Fitting an antibody to a high-potential iron-sulfur protein

How can a binder grip a surface where greasy side chains lie among polar amides and loop backbone? Burying the former is favorable, but burying the latter costs hydrogen bonds to water. This site on the high-potential iron-sulfur protein of Rubrivivax gelatinosus poses that problem for an antibody Fv. All structures and outcomes here are computed predictions, untested by experiment.

Target: APVDEKNPQAVALGYVSDAAKADKAKYKQFVAGSHCGNCALFQGKATDAVGGCPLFAGKQVANKGWCSAWAKKA

Starting binder: VH: QVQLVQSGAEVKKPGASVKVSCKAFGYTFTNHFIHWVRQAPGQGLEWVGWIFPHIGFTNYAQKFQGRVTMTRDTSISTAYMELSRLRSDDTAVYYCARSNLRSMKDEIWGQGTMVTVSS VL: DIQMTQSPSSVSASVGDRVTIACRASESINKLLNWYQQRPGKAPQLLIYAASKLDSGVPSRFSGSGSGTDFTLTINSLQPEDFATYYCQQYYGSPITFGGGTKLEIK

Computed backbone of the complex, before any changes:
Amino acid sequence: APVDEKNPQAVALGYVSDAAKADKAKYKQFVAGSHCGNCALFQGKATDAVGGCPLFAGKQVANKGWCSAWAKKA
Amino acid sequence: QVQLVQSGAEVKKPGASVKVSCKAFGYTFTNHFIHWVRQAPGQGLEWVGWIFPHIGFTNYAQKFQGRVTMTRDTSISTAYMELSRLRSDDTAVYYCARSNLRSMKDEIWGQGTMVTVSS
Amino acid sequence: DIQMTQSPSSVSASVGDRVTIACRASESINKLLNWYQQRPGKAPQLLIYAASKLDSGVPSRFSGSGSGTDFTLTINSLQPEDFATYYCQQYYGSPITFGGGTKLEIK
């Protein structure tokens, strides 16, 4: 099941299913080009439309989504 | 060598607080979750919570909500767990463990910190 | 909370035996399950992750299987160093929960 953007944990992390809609005023750490699909936490192939994320156990994040926990892959 | 080194044993009275540290060596501290797991004498393992050091985000087991605080200091690669309003059933060994961000496998565990709560 | 039930709680076996330890989740957890070995006085050590994948350096006599609610850890050709307590752990839901443990004693 997809992450509900209105879920309290999603709100706390600033999760949006489309990185273009990220609140860049609130989350000044936003890195241009960052999204779930290129995040260190993404559980899937970089080309998958959706994938798992440990911050949203049992749910799927959109590849094009984003949250404030985004981390560059090592 | 990748390792987690925890602070030493603590003896506390009921009602007090304890703060256990977990210093990371040999890897990029902010790139892994740190879990805290405890084990009462002769008992099994109980998850307390985790912290994601990158942003300081935490997730606590409901049982500990309101009594536990997990923090980190990224400048010294150290995670902390503070447990307040201690009671005798908080007597346990407290472990920190590094978890892989994607697979959630806990590959590296600290040596454990014995916390004893007694009158 | 997702409850993890391990069985048996203890087992005695001889060197060379095949031992199977079961773990049942109270609801489906897909394959999001780890197995740990804990020797007396030591921290737990990861054996199996994602239900069936061996951690680096773990002997091939260990294997894991299962999906959904029913999982097993198998030790083929038991060795003296396998004397320990074994725990399953789910990471599908929050809180993360462990099974009650299975103590393996060598006859």

Binder residues are marked VH or VL, and numbering runs sequentially along each chain. Each variant is built from and compared with the template, the best design so far.

Q: VH N31 grazes target A74, VH W50 rests on target L55, and VH F57 lies against target Q9 and L13. Following VH N31->L + VH W50->L + VH F57->L, how does binding compare with the template?

A: It is predicted to be worse, with no reliable pose. Shrinking two aromatic side chains may leave the target's leucines poorly covered, though no single edit can be blamed.

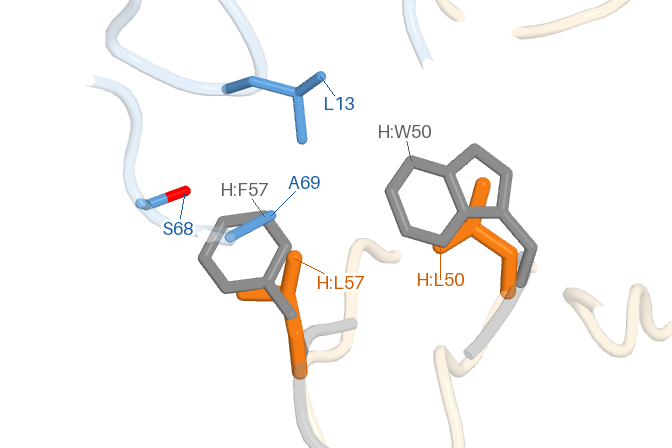
VH F57->L and VH W50->L near target L13, S68 and A69, with the old binder overlaid on the new pose (old side chains gray, new ones orange, target blue). Each close-up shows one of several predicted models, with close polar atoms joined by dashes; a bond that most other predictions lack is treated as absent in the text.

Q: VH I55, in CDR-H2, touches target S68 and A69, while VL L32, in CDR-L1, has no steady partner. Would VH I55->V + VL L32->R make a stronger or weaker candidate?

A: Neither; it seems equivalent in the model, so the template stays. The shorter valine keeps only target A69, and the arginine brushes target Q43 and G52. VL Y92 gains a backbone hydrogen bond to target G58, without evident net benefit.

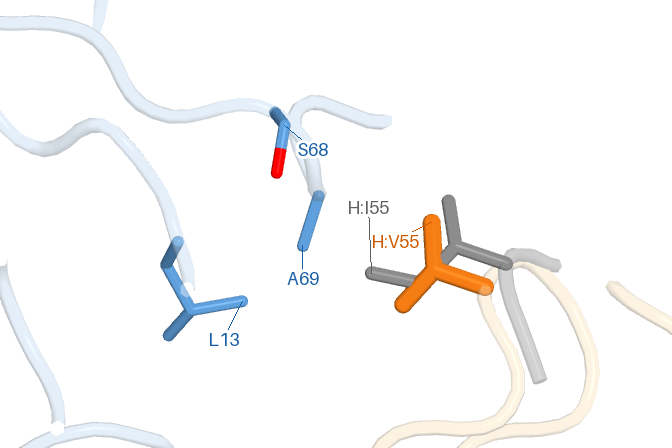
VH I55->V beside target L13, S68 and A69.

Q: VH H54 hydrogen-bonds to the backbone of target W70 and touches target A71. VH R102 leans on target L41 and hydrogen-bonds with target F42 and Q43. Does VH H54->R + VH R102->E help or hurt?

A: It hurts predicted binding. Two hydrogen-bonding positions change at once, but without a dependable pose the cause stays open.

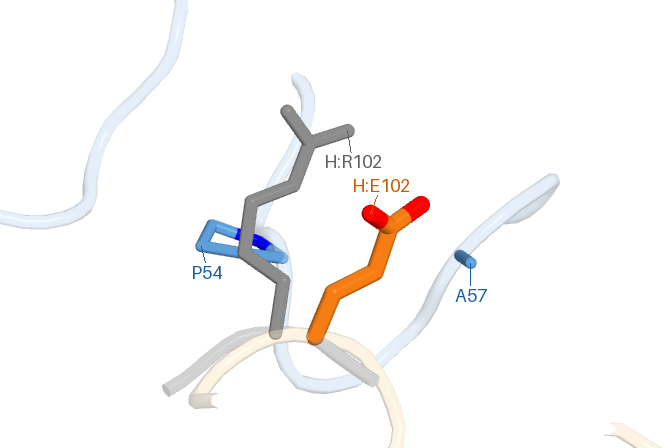
VH R102->E with target P54 and A57, the old binder overlaid on the new pose.

Q: With VH H54 still on target W70 and A71, and VL L32 unengaged, is VH H54->R + VL L32->R expected to increase affinity?

A: Yes, a slight increase is expected, and this becomes the template. VH R54 hydrogen-bonds to the backbone of target A69 and W70, and VL R32 settles against target Q43. VL Y92 gains its backbone bond to target G58, while VH F52 leaves target L41. Arginine's reach and multiple donors plausibly suit exposed carbonyls, though neither edit is tested alone.

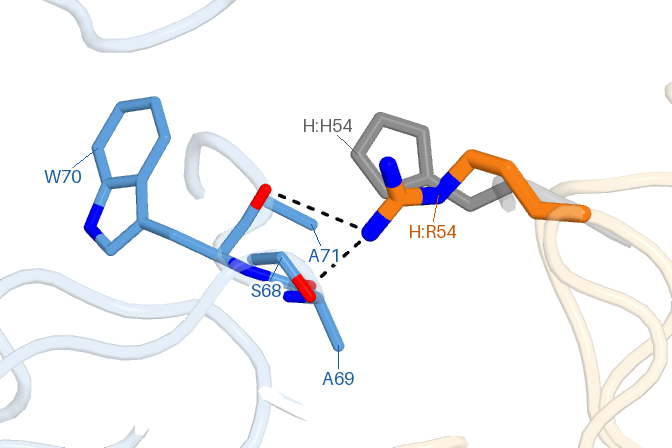
VH H54->R beside target S68, A69, W70 and A71.

Q: VH F57 covers target Q9 and L13, VL N30 has no lasting contact, and VL Y92 bonds backbone to backbone with target G58. Would binding be better or worse after VH F57->K + VL N30->S + VL Y92->D?

A: Far worse, the prediction says, and no convincing pose emerges. Replacing two interface rings with charges probably makes the surface costlier to bury.

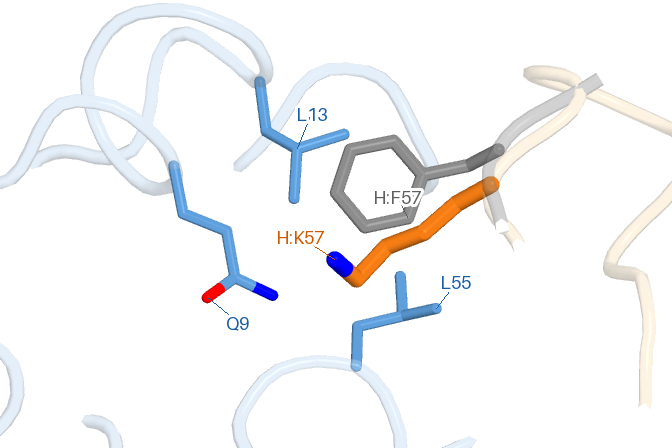
VH F57->K near target Q9, L13 and L55.

Q: VH F52 skims target A69, and VH M104 touches target P54. VH R102 hydrogen-bonds with target F42, Q43 and G44 but sits near the positive target K73. How does predicted affinity change with VH F52->Y + VH R102->E + VH M104->Q?

A: It rises, and all three edits enter the template. VH Y52 meets target L41, VH E102 lies against target Q43 and keeps its backbone bond there, and VH Q104 grazes target Q43 and P54. VH R54 loses its bond to target A69. Relief of charge repulsion may contribute, but VH R54 and VH E102 fare worse together in the starting background, so context seems to matter.

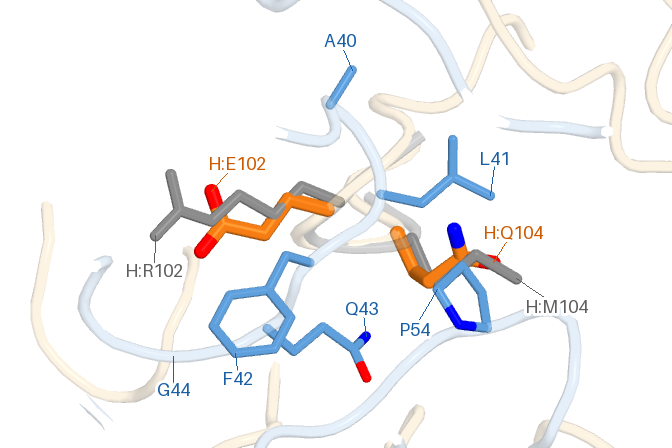
VH R102->E and VH M104->Q beside target A40 through G44 and P54.

Q: VH I55 now only brushes target L13 and A69, while VH F57 still covers target Q9 and L13. Following VH I55->V + VH F57->Q, how does binding compare?

A: It is predicted to be far worse, with no trustworthy pose. The valine is tolerated in an earlier variant, so suspicion falls on glutamine, a polar substitute for a ring that covers leucine.

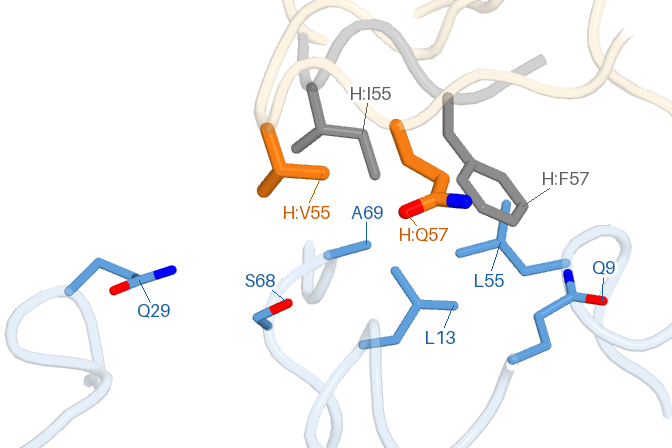
VH F57->Q and VH I55->V near target Q9, L13, L55 and A69.

Q: VH K105, D106 and E107, in CDR-H3, make no steady target contact. Would VH K105->R + VH D106->A + VH E107->D make a stronger or weaker candidate?

A: Stronger, by prediction, and it becomes the template. The new residues also stay off the target, but VH F33 gains contact with target L41 and VH Q104 with target P54. A change in loop shape or net charge could be responsible; direct contacts do not explain it.

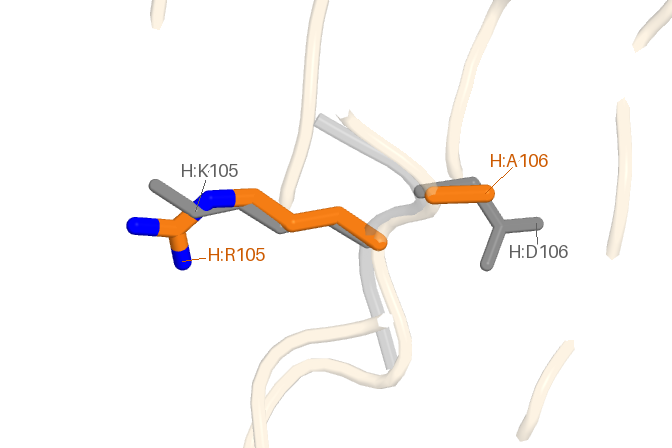
VH K105->R and VH D106->A, with no target residue close enough to draw.

Q: VH W50 rests on target L55 and VH F57 on target Q9 and L13, while VL G93 skims target A57 and G58. Does VH W50->N + VH F57->H + VL G93->F help or hurt?

A: It hurts in the model. VH N50 loses the target, VH H57 shifts to target L55, and VL F93 meets target G58. The added ring apparently cannot repay the lost hydrophobic cover from CDR-H2.

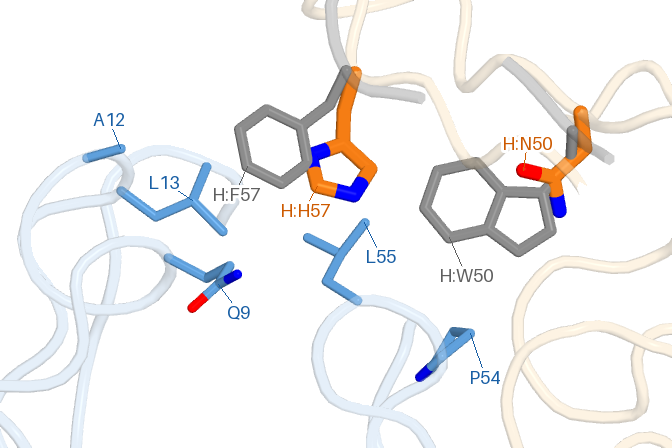
VH F57->H and VH W50->N near target Q9, L13, P54 and L55.

Q: VH E102 holds target Q43, VL G93 grazes target A57 and G58, and VL S94 grazes target A57. Is VH E102->Q + VL G93->W + VL S94->I expected to increase affinity?

A: No; a large decrease is expected. VH Q102 bonds to the backbone of target A40 and F42, VL W93 presses on target A57 and G58, and VL I94 brushes target P54. However, VH F33 and W50 lose target L55, and VH F57 loses target L13. Bulk in CDR-L3 may push the hydrophobic contacts out of register.

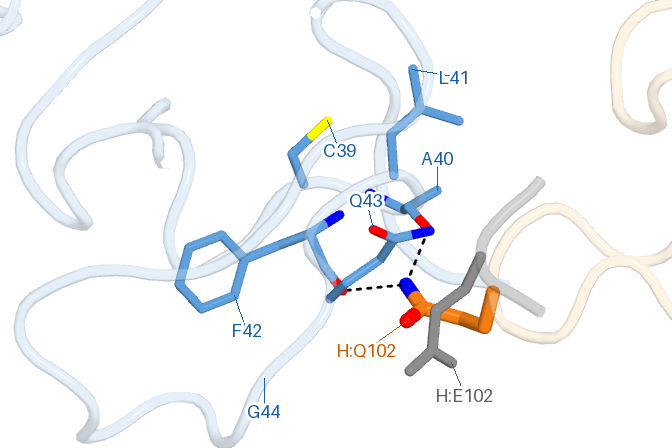
VH E102->Q beside target C39 through G44.

Q: VH F57 touches target Q9 and L13, VH S103 has no steady partner, and VL R32 touches target Q43. Would binding be better or worse after VH F57->Q + VH S103->Y + VL R32->Y?

A: Far worse, as modelled, with no settled pose. Glutamine at VH 57 is again a suspect, although either tyrosine could add to the loss.

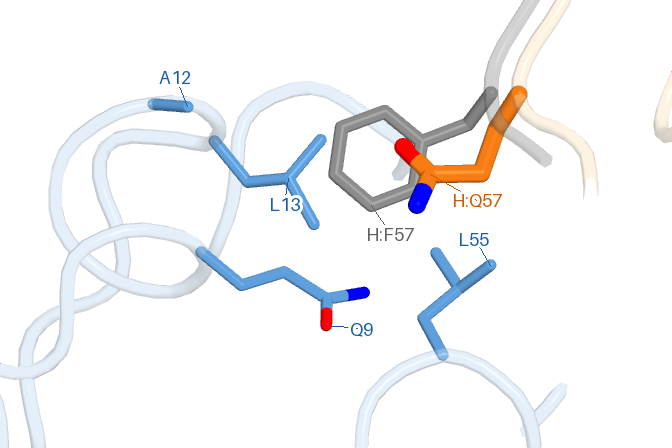
VH F57->Q near target Q9, A12, L13 and L55.

Q: VH F33, in CDR-H1, spans target L41, P54 and L55, and VH E102 holds target Q43. How does predicted affinity change with VH F33->I + VH E102->Y?

A: It falls sharply, and the binder cannot be placed reliably. Isoleucine may be unable to bridge that nonpolar patch as a flat ring does, or tyrosine may crowd the target loop.

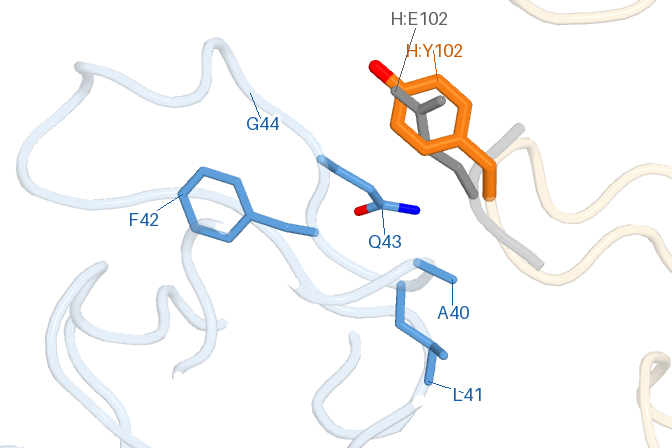
VH E102->Y near target A40 through G44.

Q: VH F57 meets target Q9 and L13, VH E102 meets target Q43, and VL Y92 bonds to target G58. Following VH F57->K + VH E102->R + VL Y92->D, how does binding compare?

A: It is predicted to be worse. VH K57 only skims target Q9, L13 and L55. VH R102 touches target F42 and Q43 but nears target K73, and VL R32 loses target Q43. VL D92 keeps the backbone bond, which needs no particular side chain. Poorer packing at VH 57 is a likely contributor.

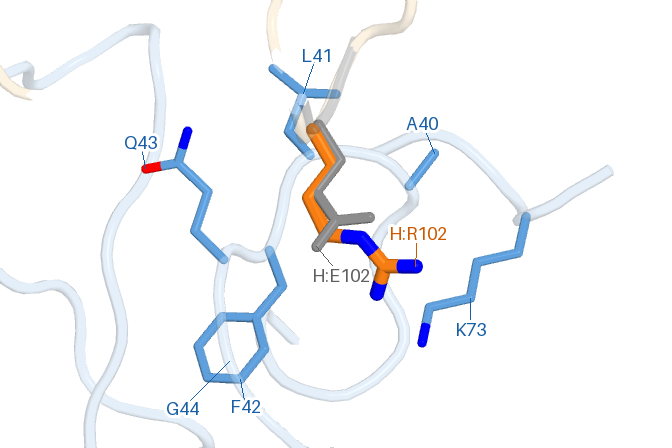
VH E102->R beside target A40 through G44 and K73.

Q: VH W50 covers target L55, VH L101 covers target A40 and L41, and VL S94 brushes target A57. Would VH W50->V + VH L101->M + VL S94->I make a stronger or weaker candidate?

A: Much weaker, the model suggests, with no credible pose. Valine probably lacks tryptophan's reach. Every variant replacing VH W50 loses ground, though each carries other edits.

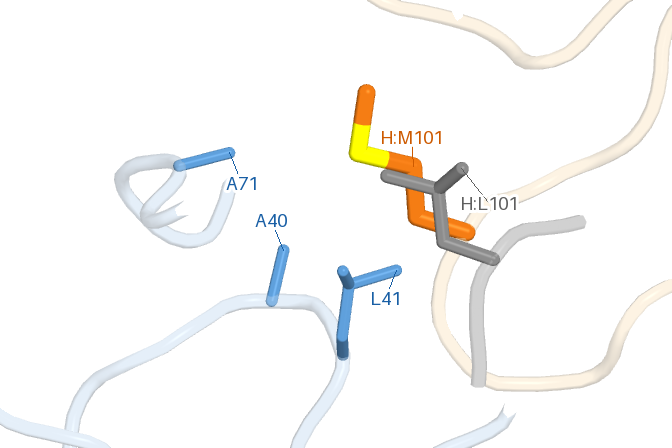
VH L101->M near target A40, L41 and A71.

Q: VH F57 lies on target Q9 and L13 and VH E102 on target Q43, while VL S52 has no steady contact. Does VH F57->L + VH E102->R + VL S52->D help or hurt?

A: Neither, by prediction, so the template stays. VH L57 packs against target Q9 and L55, VH R102 touches target F42 and Q43 near K73, and VL D52 stays free. VH F33 loses target L41, and VH L101 loses target A40. Leucine seems a workable nonpolar substitute here, and repulsion at VH 102 appears not to be decisive.

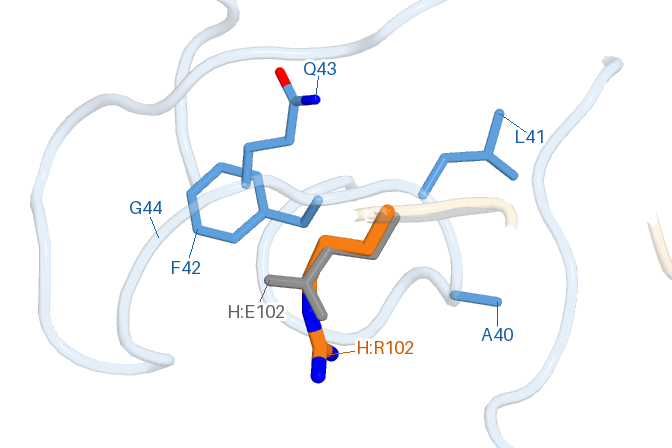
VH E102->R beside target A40 through G44.

The best design carries VH F52->Y + VH H54->R + VH R102->E + VH M104->Q + VH K105->R + VH D106->A + VH E107->D + VL L32->R. It is predicted to bind far better than the start, with moderate confidence in its modelled interface.

Final binder: VH: QVQLVQSGAEVKKPGASVKVSCKAFGYTFTNHFIHWVRQAPGQGLEWVGWIYPRIGFTNYAQKFQGRVTMTRDTSISTAYMELSRLRSDDTAVYYCARSNLESQRADIWGQGTMVTVSS VL: DIQMTQSPSSVSASVGDRVTIACRASESINKRLNWYQQRPGKAPQLLIYAASKLDSGVPSRFSGSGSGTDFTLTINSLQPEDFATYYCQQYYGSPITFGGGTKLEIK

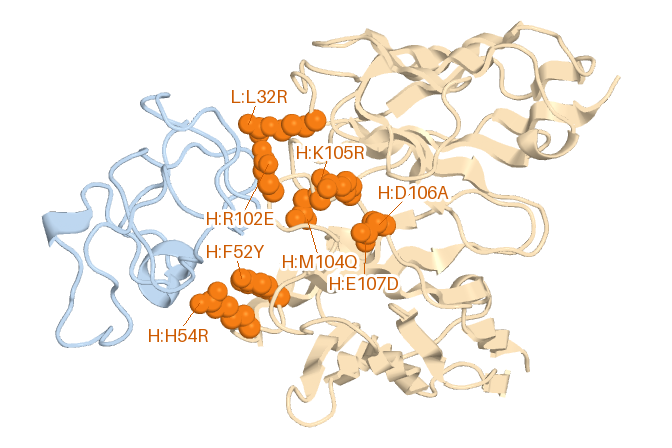
The final complex, target pale blue and binder pale orange, with side chains that differ from the start as orange spheres.

The predictions favor a hydrophobic center: aromatic VH F33 over target L41, P54 and L55, bulky VH W50 on target L55, and VH L101 on target A40 and L41. VH 57 prefers a nonpolar side chain, with phenylalanine covering target Q9 and L13 and leucine tolerated in one combination.

Around that center they favor polar partners: VH R54 by target A71, VH Q104 by target P54, and VH E102 and VL R32 at target Q43, plus the backbone bond from VL 92 to target G58. Arginine can also serve at VH 102, and VH R105, A106 and D107 help as a group without steady target contact. They argue against polar or charged residues at VH 57, smaller ones at VH 33 or 50, and large rings at VL 93, although each warning rests on combined edits.